Substitutions in a nanobody directed at an ASCH domain-containing protein

The target was an ASCH domain-containing protein from Morganellaceae: MSIYINALSILYPAVTNIIEKKKNVEIRSWYPQQIPLYNLLLVENNVYLKNDEDIDMDATAVAIVDVFSINCWTLQDFRNQSDEITLNREWKDNYYMWDIRNVRILNKSFKCYAKKGIYQLEIDKPEMLQYHV

The starting binder was a nanobody (VHH), numbered sequentially along its chain: DVQLVESGGGLVQPGGSLRLSCAASGDISSFDQMGWYRQAPGKQRELVATIFSGGSTYYADSVKGRFTISRDNAKNTVYLQMNSLRPEDTAVYYCNALKFTSFDDADDYWGQGTLVTVSS

The predicted pose of the binder on its target:
Amino acid sequence: MSIYINALSILYPAVTNIIEKKKNVEIRSWYPQQIPLYNLLLVENNVYLKNDEDIDMDATAVAIVDVFSINCWTLQDFRNQSDEITLNREWKDNYYMWDIRNVRILNKSFKCYAKKGIYQLEIDKPEMLQYHV
Amino acid sequence: DVQLVESGGGLVQPGGSLRLSCAASGDISSFDQMGWYRQAPGKQRELVATIFSGGSTYYADSVKGRFTISRDNAKNTVYLQMNSLRPEDTAVYYCNALKFTSFDDADDYWGQGTLVTVSS
């Protein structure tokens, strides 16, 4: 019996930094309309997805998180943030910080596809989403 | 302002080897990632291999164990060593470099491509 989960693809190494507690925000030029967003599956991919129709068929689901709040990404925020958060990106106006909370690392990561934005991923078996606290 | 020039393509028999080179006009250490893509006639361009600024690498499943990506920062060159070539490896191979300007913004650079033909 399959289930659906909201997923967000994030380019390596951002998910790694999140699960290692070195990065507590995701920074995007857009944000989900409804906050808090619970049970967001983080999918780590290796290919920059430039166009809306781009798909990476060889990405990895790693963790489930909640997005608690959204704040504007200010120049002051950027100057105070570590390299593990900024990932050598330049500051730019009209970007937003997504507050990442409740990081739940999957017992077993699994291969899946990655798409731009928040997308629904069909999971063949609910036990694939099991994690330990 | 950055130019990428591929070389090393050609005709090779199945089981043979080729080494592709991608020479950059600028400092390749400033890119967040560089890689090789390929496009066969009638197919979409696909990722073959990526090398990240920290040195880690990624390979498509279809080339794992046969292809090796590497770079030489002193020569501003990225290489793709292709061994055990198969007819399905026939494609135009493109070098790509990517520099993030922000999280949803990146400058990407592409070479003009080099043809690899593996004749059966």

All complexes were modeled, and all binding outcomes were predicted from them rather than measured.

The first design carried D104K in CDR3. Binder Asp104 had rested against target Arg28, Ser29 and Tyr95, with hydrogen bonds to Ser29 and, through its backbone, to Tyr48 and Tyr95. Predicted affinity decreased sharply relative to the starting design, which remained the reference, the best design so far. The variant could not be placed reliably on the target. A long, positive side chain probably suited the site beside target Arg28 poorly.

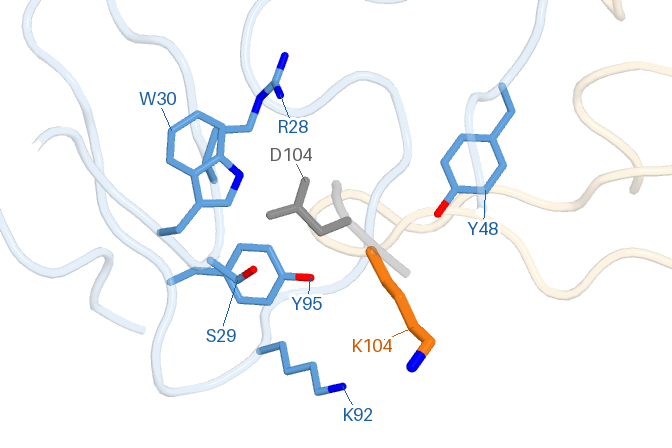
D104K laid onto the earlier pose near target Arg28, Ser29 and Tyr95, with the old side chain gray, the new one orange and target residues blue. These views use one predicted model apiece and draw its polar contacts as dashes; the text follows the consensus of the predictions, so the two can differ.

The next design combined G54S and Y58H in CDR2. Binder Gly54 had made no steady contact, while Tyr58 had touched target Asn46 and hydrogen-bonded to target Asp58. Predicted binding was stronger, and this design became the reference. Binder Ser54 made no lasting contact, whereas His58 stayed against target Asn46 and hydrogen-bonded to it. Elsewhere, binder Asp32 gained a hydrogen bond to target Asn88, and binder Ser56 gained packing and a hydrogen bond with target Tyr12. The contacts suggested a role for histidine, but the two substitutions were not separated here.

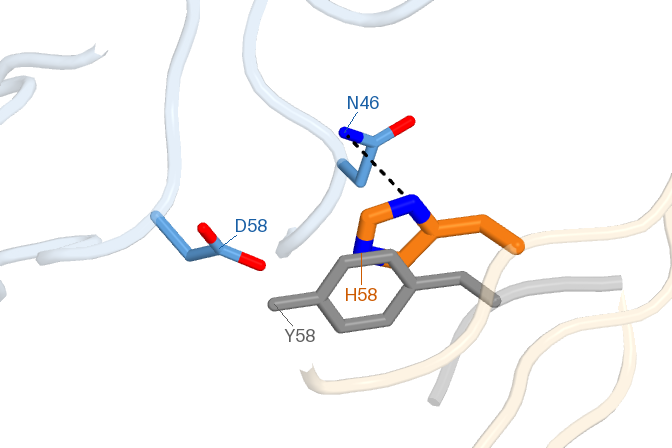
Y58H with target Asn46 and Asp58.

F100E and D108N were made together in CDR3. Binder Phe100 had lain against target Leu11, Tyr48 and Arg89, and binder Asp108 had formed a salt bridge with target Lys50. The pair was predicted to be strongly destabilizing for binding. No dependable pose emerged. Replacing a packed ring with a charge, neutralizing the salt bridge, or both could have been responsible.

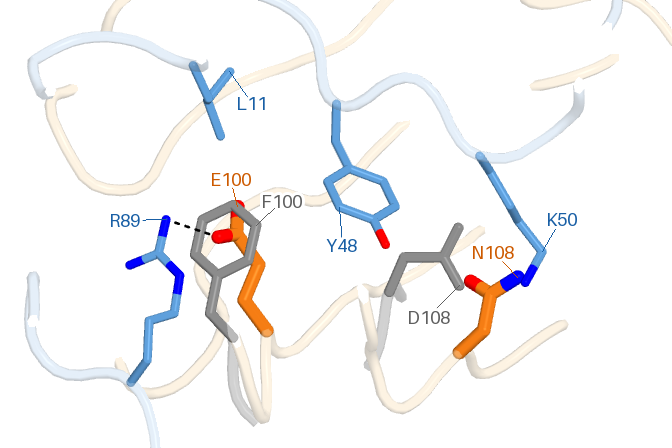
F100E and D108N with target Leu11, Tyr48, Lys50 and Arg89.

F52V changed a CDR2 phenylalanine that had leaned on target Tyr12. The substitution amounted to a downgrade in predicted binding. Valine still reached Tyr12, but hydrogen bonds were lost between binder Asp32 and target Asn88 and between the backbones of binder Thr101 and target Glu90. The smaller side chain may have supported the surrounding interface less well than the ring.

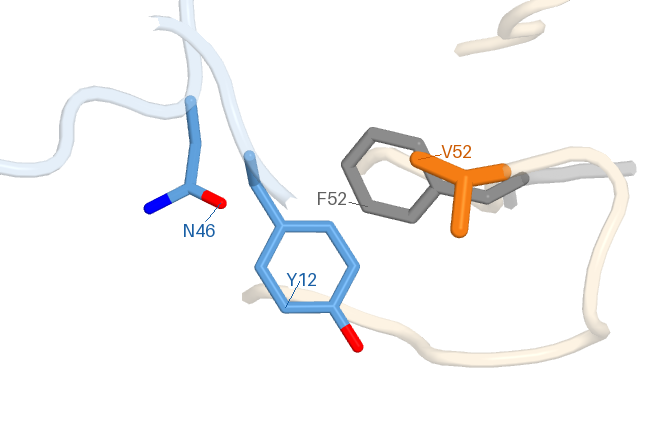
F52V with target Tyr12 and Asn46.

D104G removed the binder side chain that had sat among target Arg28, Ser29 and Tyr95. For this design, computed affinity declined. Glycine only grazed target Tyr48, and the hydrogen bonds to Ser29 were gone. Binder Phe103 traded contact with target Leu87 for Tyr95, while binder Ser102 stopped packing against that tyrosine. Lost polar contacts and a more flexible loop were both plausible causes.

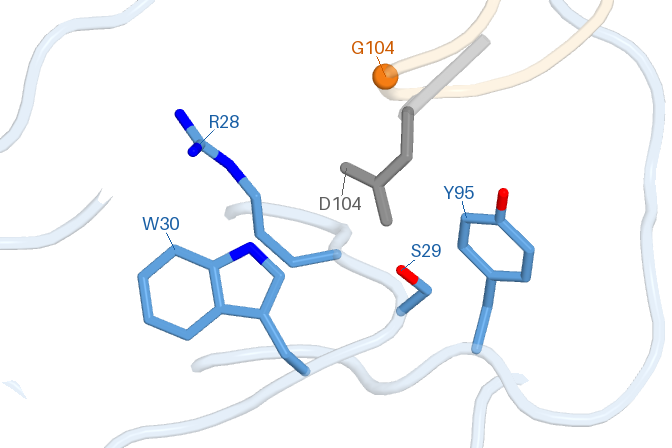
D104G with target Arg28, Ser29, Trp30 and Tyr95.

Another design paired F52G with D104T, altering the binder ring on target Tyr12 and the aspartate bonded to target Ser29. It was expected to fall far short of the reference in binding. The model gave no trustworthy arrangement of the complex. The result agreed with the earlier losses at both positions, although it could not be apportioned between them.

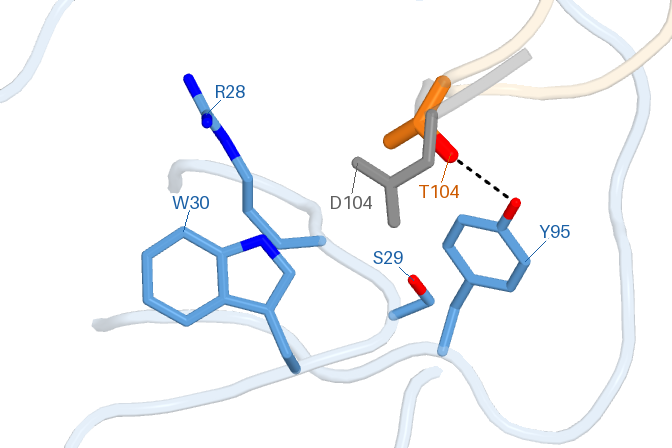
D104T with target Arg28, Ser29, Trp30 and Tyr95.

S53V was combined with S102D. Binder Ser53 in CDR2 had no regular partner, while Ser102 in CDR3 had touched target Lys92 and Tyr95 and hydrogen-bonded to the latter. Predicted affinity decreased relative to the reference. Binder Asp102 kept those contacts and added a salt bridge to target Lys92, and binder Val53 brushed target Asn88. In the framework, Tyr37 gained contacts with target Asn46 and Val47, but binder Leu47 left Val47 and binder Glu46 approached the like-charged target Asp58. Binder Ser56 also lost target Tyr12. These rearrangements may have outweighed the new salt bridge.

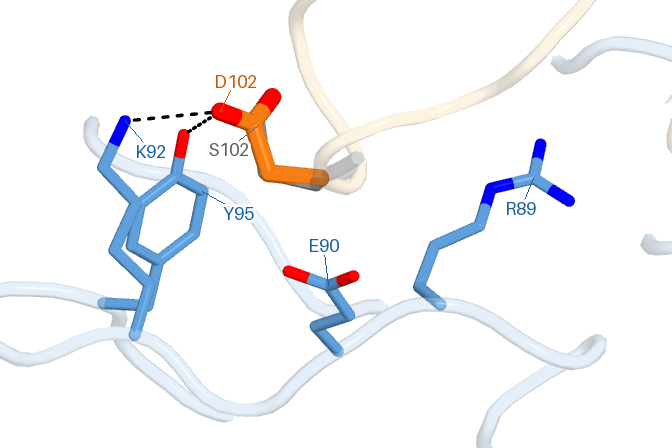
S102D with target Arg89, Glu90, Lys92 and Tyr95.

F103E replaced the CDR3 ring that had nestled among target Ile27, Trp73, Thr86, Leu87 and Arg89. Modeled binding was much weaker. The binder had no well-defined position on the target, probably because a carboxylate is costly to bury among largely nonpolar groups, even with an arginine nearby.

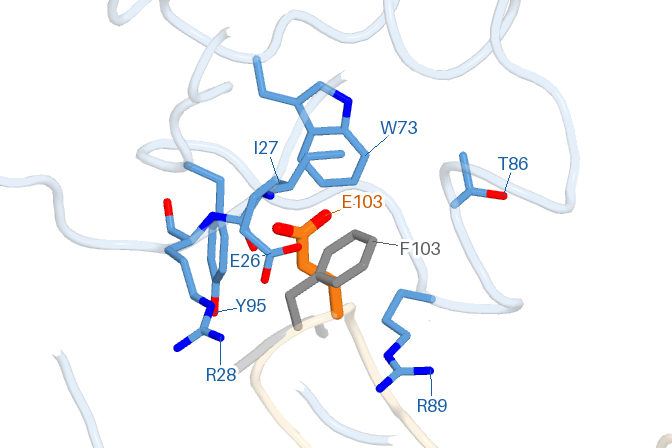
F103E laid onto the earlier pose, with target Ile27, Trp73, Thr86 and Arg89.

A106R lengthened a small CDR3 side chain that had rested on target Tyr48. It was predicted to destabilize binding severely. No reliable complex was obtained. Arginine may have been too bulky for the space against Tyr48, or may have been repelled by target Lys50.

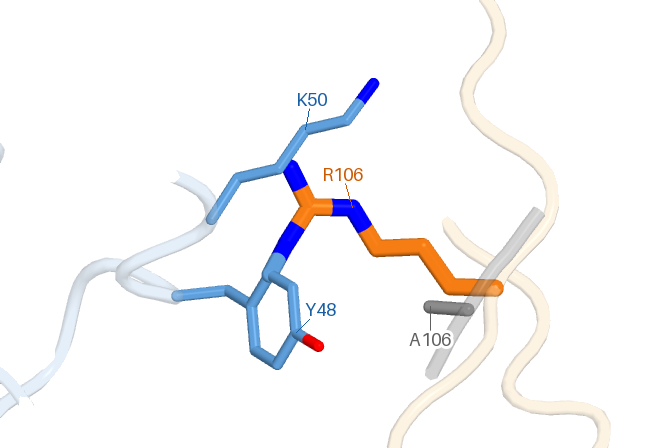
A106R with target Tyr48 and Lys50.

S102Y and F103H changed adjacent binder residues. Ser102 had contacted target Lys92 and Tyr95, and Phe103 had occupied the target pocket around Ile27 and Trp73. Together they represented a large downgrade in predicted binding. The pose was too uncertain to interpret. Tyrosine might have crowded the loop, and the smaller, more polar histidine might have filled the pocket poorly, but neither was tested alone.

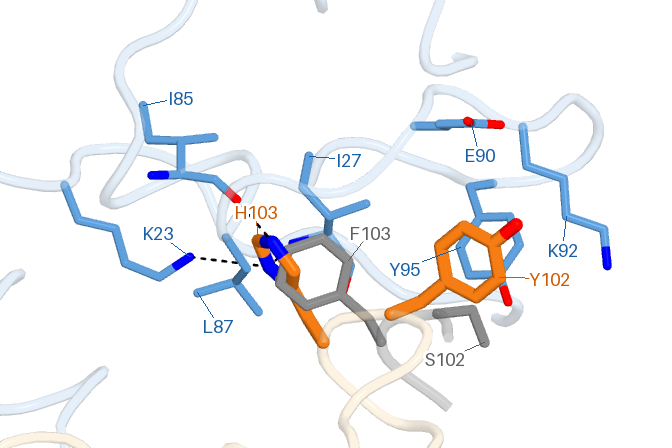
S102Y and F103H with target Ile27, Leu87, Lys92 and Tyr95.

The next design carried S53P and L98Q. Binder Ser53 had lacked steady contacts, and Leu98 in CDR3 had lain against target Tyr48. Predicted affinity declined. Proline found no partner and glutamine still touched Tyr48, but the salt bridge from binder Asp108 to target Lys50 disappeared. New contacts from binder Gln33, Tyr37 and Phe103 to target Asn46, Val47 and Tyr95, respectively, apparently did not compensate. Either a polar amide against Tyr48 or a proline constraint on CDR2 could have contributed.

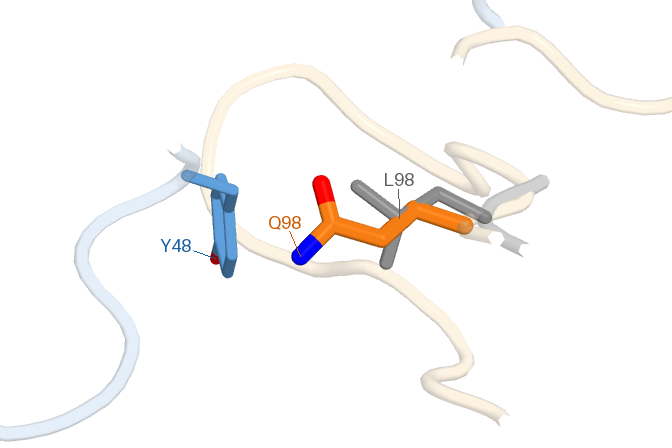
L98Q with target Tyr48.

H58S shortened the binder residue that had packed against and hydrogen-bonded to target Asn46. The design was expected to fall short of the reference in binding. Serine made no persistent contact, and binder Ser56 lost its hold on target Tyr12. Because binder Ser54 was still present, this suggested that histidine itself was useful, probably by reaching Asn46 where serine could not.

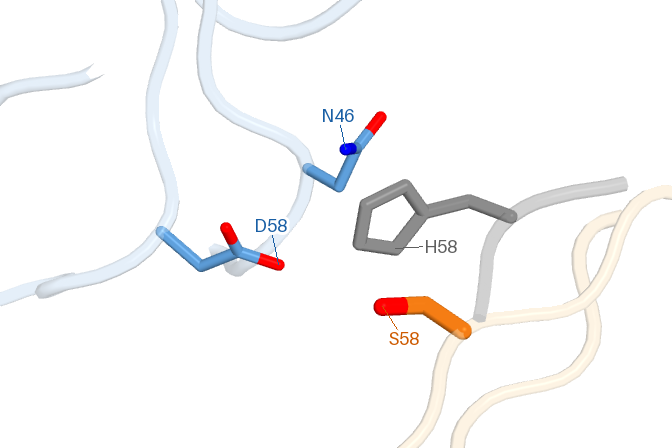
H58S with target Asn46 and Asp58.

T101Y altered a CDR3 residue whose backbone had hydrogen-bonded to that of target Glu90. Predicted affinity increased, and the design became the reference, with G54S and Y58H retained. The tyrosine itself had no steady target contact, and the pose shifted. Binder framework residues Tyr37 and Gln44 gained a hydrogen bond to the backbone of target Asn46 and packing against target Met57, respectively, while binder Glu46 moved near target Asp58. The hydrogen bonds from binder Asp32 and Ser56 were lost, as was the contact of binder Leu47 with target Val47. This mixed exchange did not clearly explain the gain.

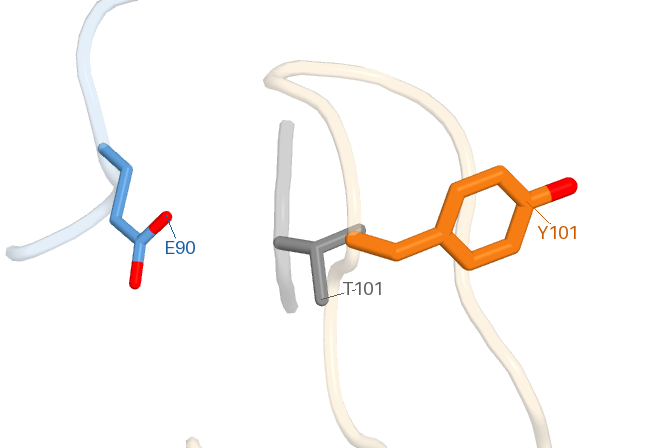
T101Y with target Glu90.

D105E extended a CDR3 aspartate that had only skimmed target Tyr48 and Tyr95 in the new reference. Computed binding was stronger, and the substitution was carried forward. Binder Glu105 hydrogen-bonded to target Tyr95, and binder Phe103 gained packing against target Leu87. The extra methylene probably brought the carboxylate within reach of the tyrosine without changing the charge.

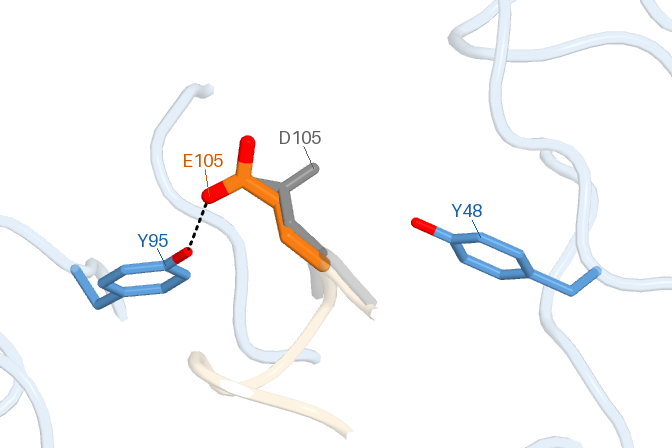
D105E with target Tyr48 and Tyr95.

D104N exchanged an acid for its amide at a binder position that had by then packed against and hydrogen-bonded to target Tyr95. The change was predicted to be strongly destabilizing for binding. The variant had no reliable pose. Since asparagine nearly matches aspartate in size, the negative charge probably mattered, consistent with the lysine, glycine and threonine designs. The contacts did not explain why glycine had been less damaging in the earlier reference.

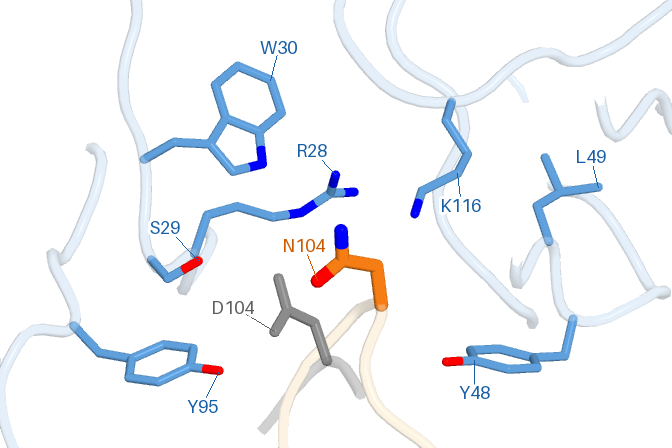
D104N laid onto the earlier pose, with target Arg28, Ser29, Tyr48 and Tyr95.

D32Y in CDR1 was paired with D108G in CDR3. Binder Asp32 had made only glancing contact with target Asn88, while binder Asp108 had rested on target Tyr48 and formed the salt bridge to Lys50. Predicted affinity declined steeply. Binder Tyr32 lay against target Leu11 and Arg89 and hydrogen-bonded to Arg89 and the Tyr12 backbone, and binder Ser56 and His58 also gained contacts. However, binder Gly108 had no steady partner, and the framework contacts of Tyr37 and Gln44 were lost. Removal of the salt bridge may have contributed, but its effect was not isolated.

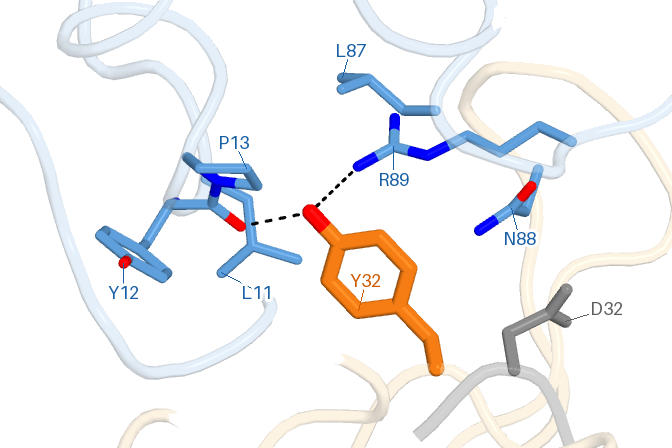
D32Y with target Leu11, Tyr12, Asn88 and Arg89.

F103L placed an aliphatic side chain where the binder ring had contacted target Ile27, Trp73, Thr86, Leu87, Arg89 and Tyr95. The design was expected to fall far below the reference in binding. Leucine stayed in the pocket and kept the backbone hydrogen bond to target Arg89, but no longer packed against Arg89 or Tyr95. Binder Glu105 gained a salt bridge to target Lys92. Hydrophobicity alone appeared insufficient, and the broad face of phenylalanine probably spanned the site better.

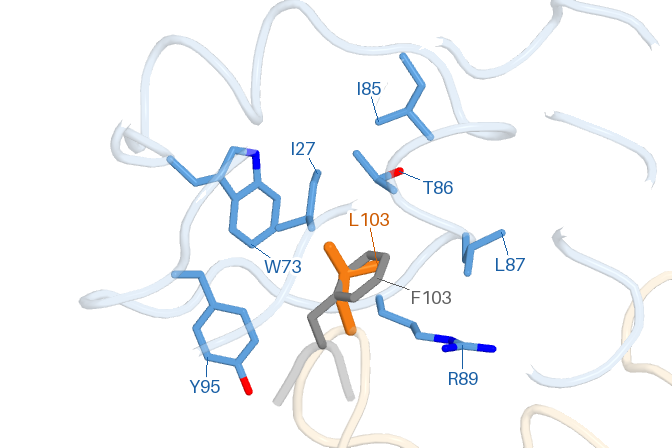
F103L with target Ile27, Trp73, Leu87, Arg89 and Tyr95.

The best design overall carried G54S, Y58H, T101Y and D105E. It was predicted to bind far better than the starting nanobody, and its interface was modeled with moderate confidence.

Its sequence was: DVQLVESGGGLVQPGGSLRLSCAASGDISSFDQMGWYRQAPGKQRELVATIFSSGSTHYADSVKGRFTISRDNAKNTVYLQMNSLRPEDTAVYYCNALKFYSFDEADDYWGQGTLVTVSS

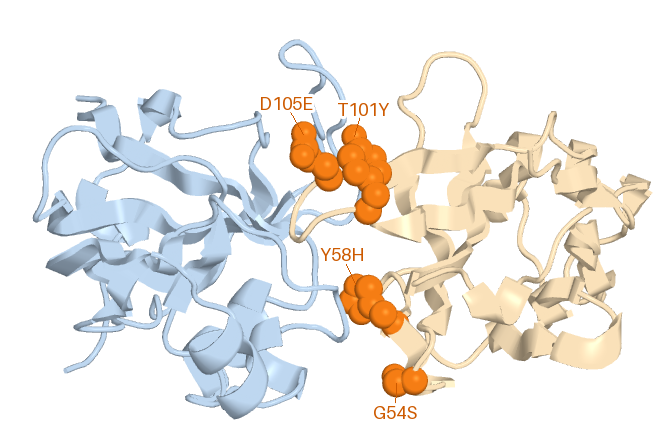
The final complex, with the target pale blue, the binder pale orange and the side chains that differ from the start shown as orange spheres.

Taken together, the predictions favored an interface carried mainly by CDR3. Its clearest preferences were phenylalanine at binder position 103, in the target pocket around Ile27 and Trp73, and aspartate at 104, beside target Tyr95. Glutamate at binder position 105 reached the same tyrosine, as did the small, polar Ser102. Against target Tyr48, the models favored the small binder Ala106. Retaining binder Ser102, Leu98 on target Tyr48, Phe100 on target Arg89 and Asp108 opposite target Lys50 was supported only by paired substitutions. In CDR2, the preferred residues were the aromatic Phe52 on target Tyr12 and the hydrogen-bonding His58 at target Asn46. Binder Tyr101 was favored without a direct contact to explain it.

The predictions disfavored placing positive charge at binder position 104 or 106, neutralizing Asp104, replacing Phe103 even with leucine, and shrinking residue 52 or 58. They also cautioned against judging a design by a new salt bridge or hydrogen bond, since several designs gained one while losing contacts elsewhere and were predicted to bind more weakly.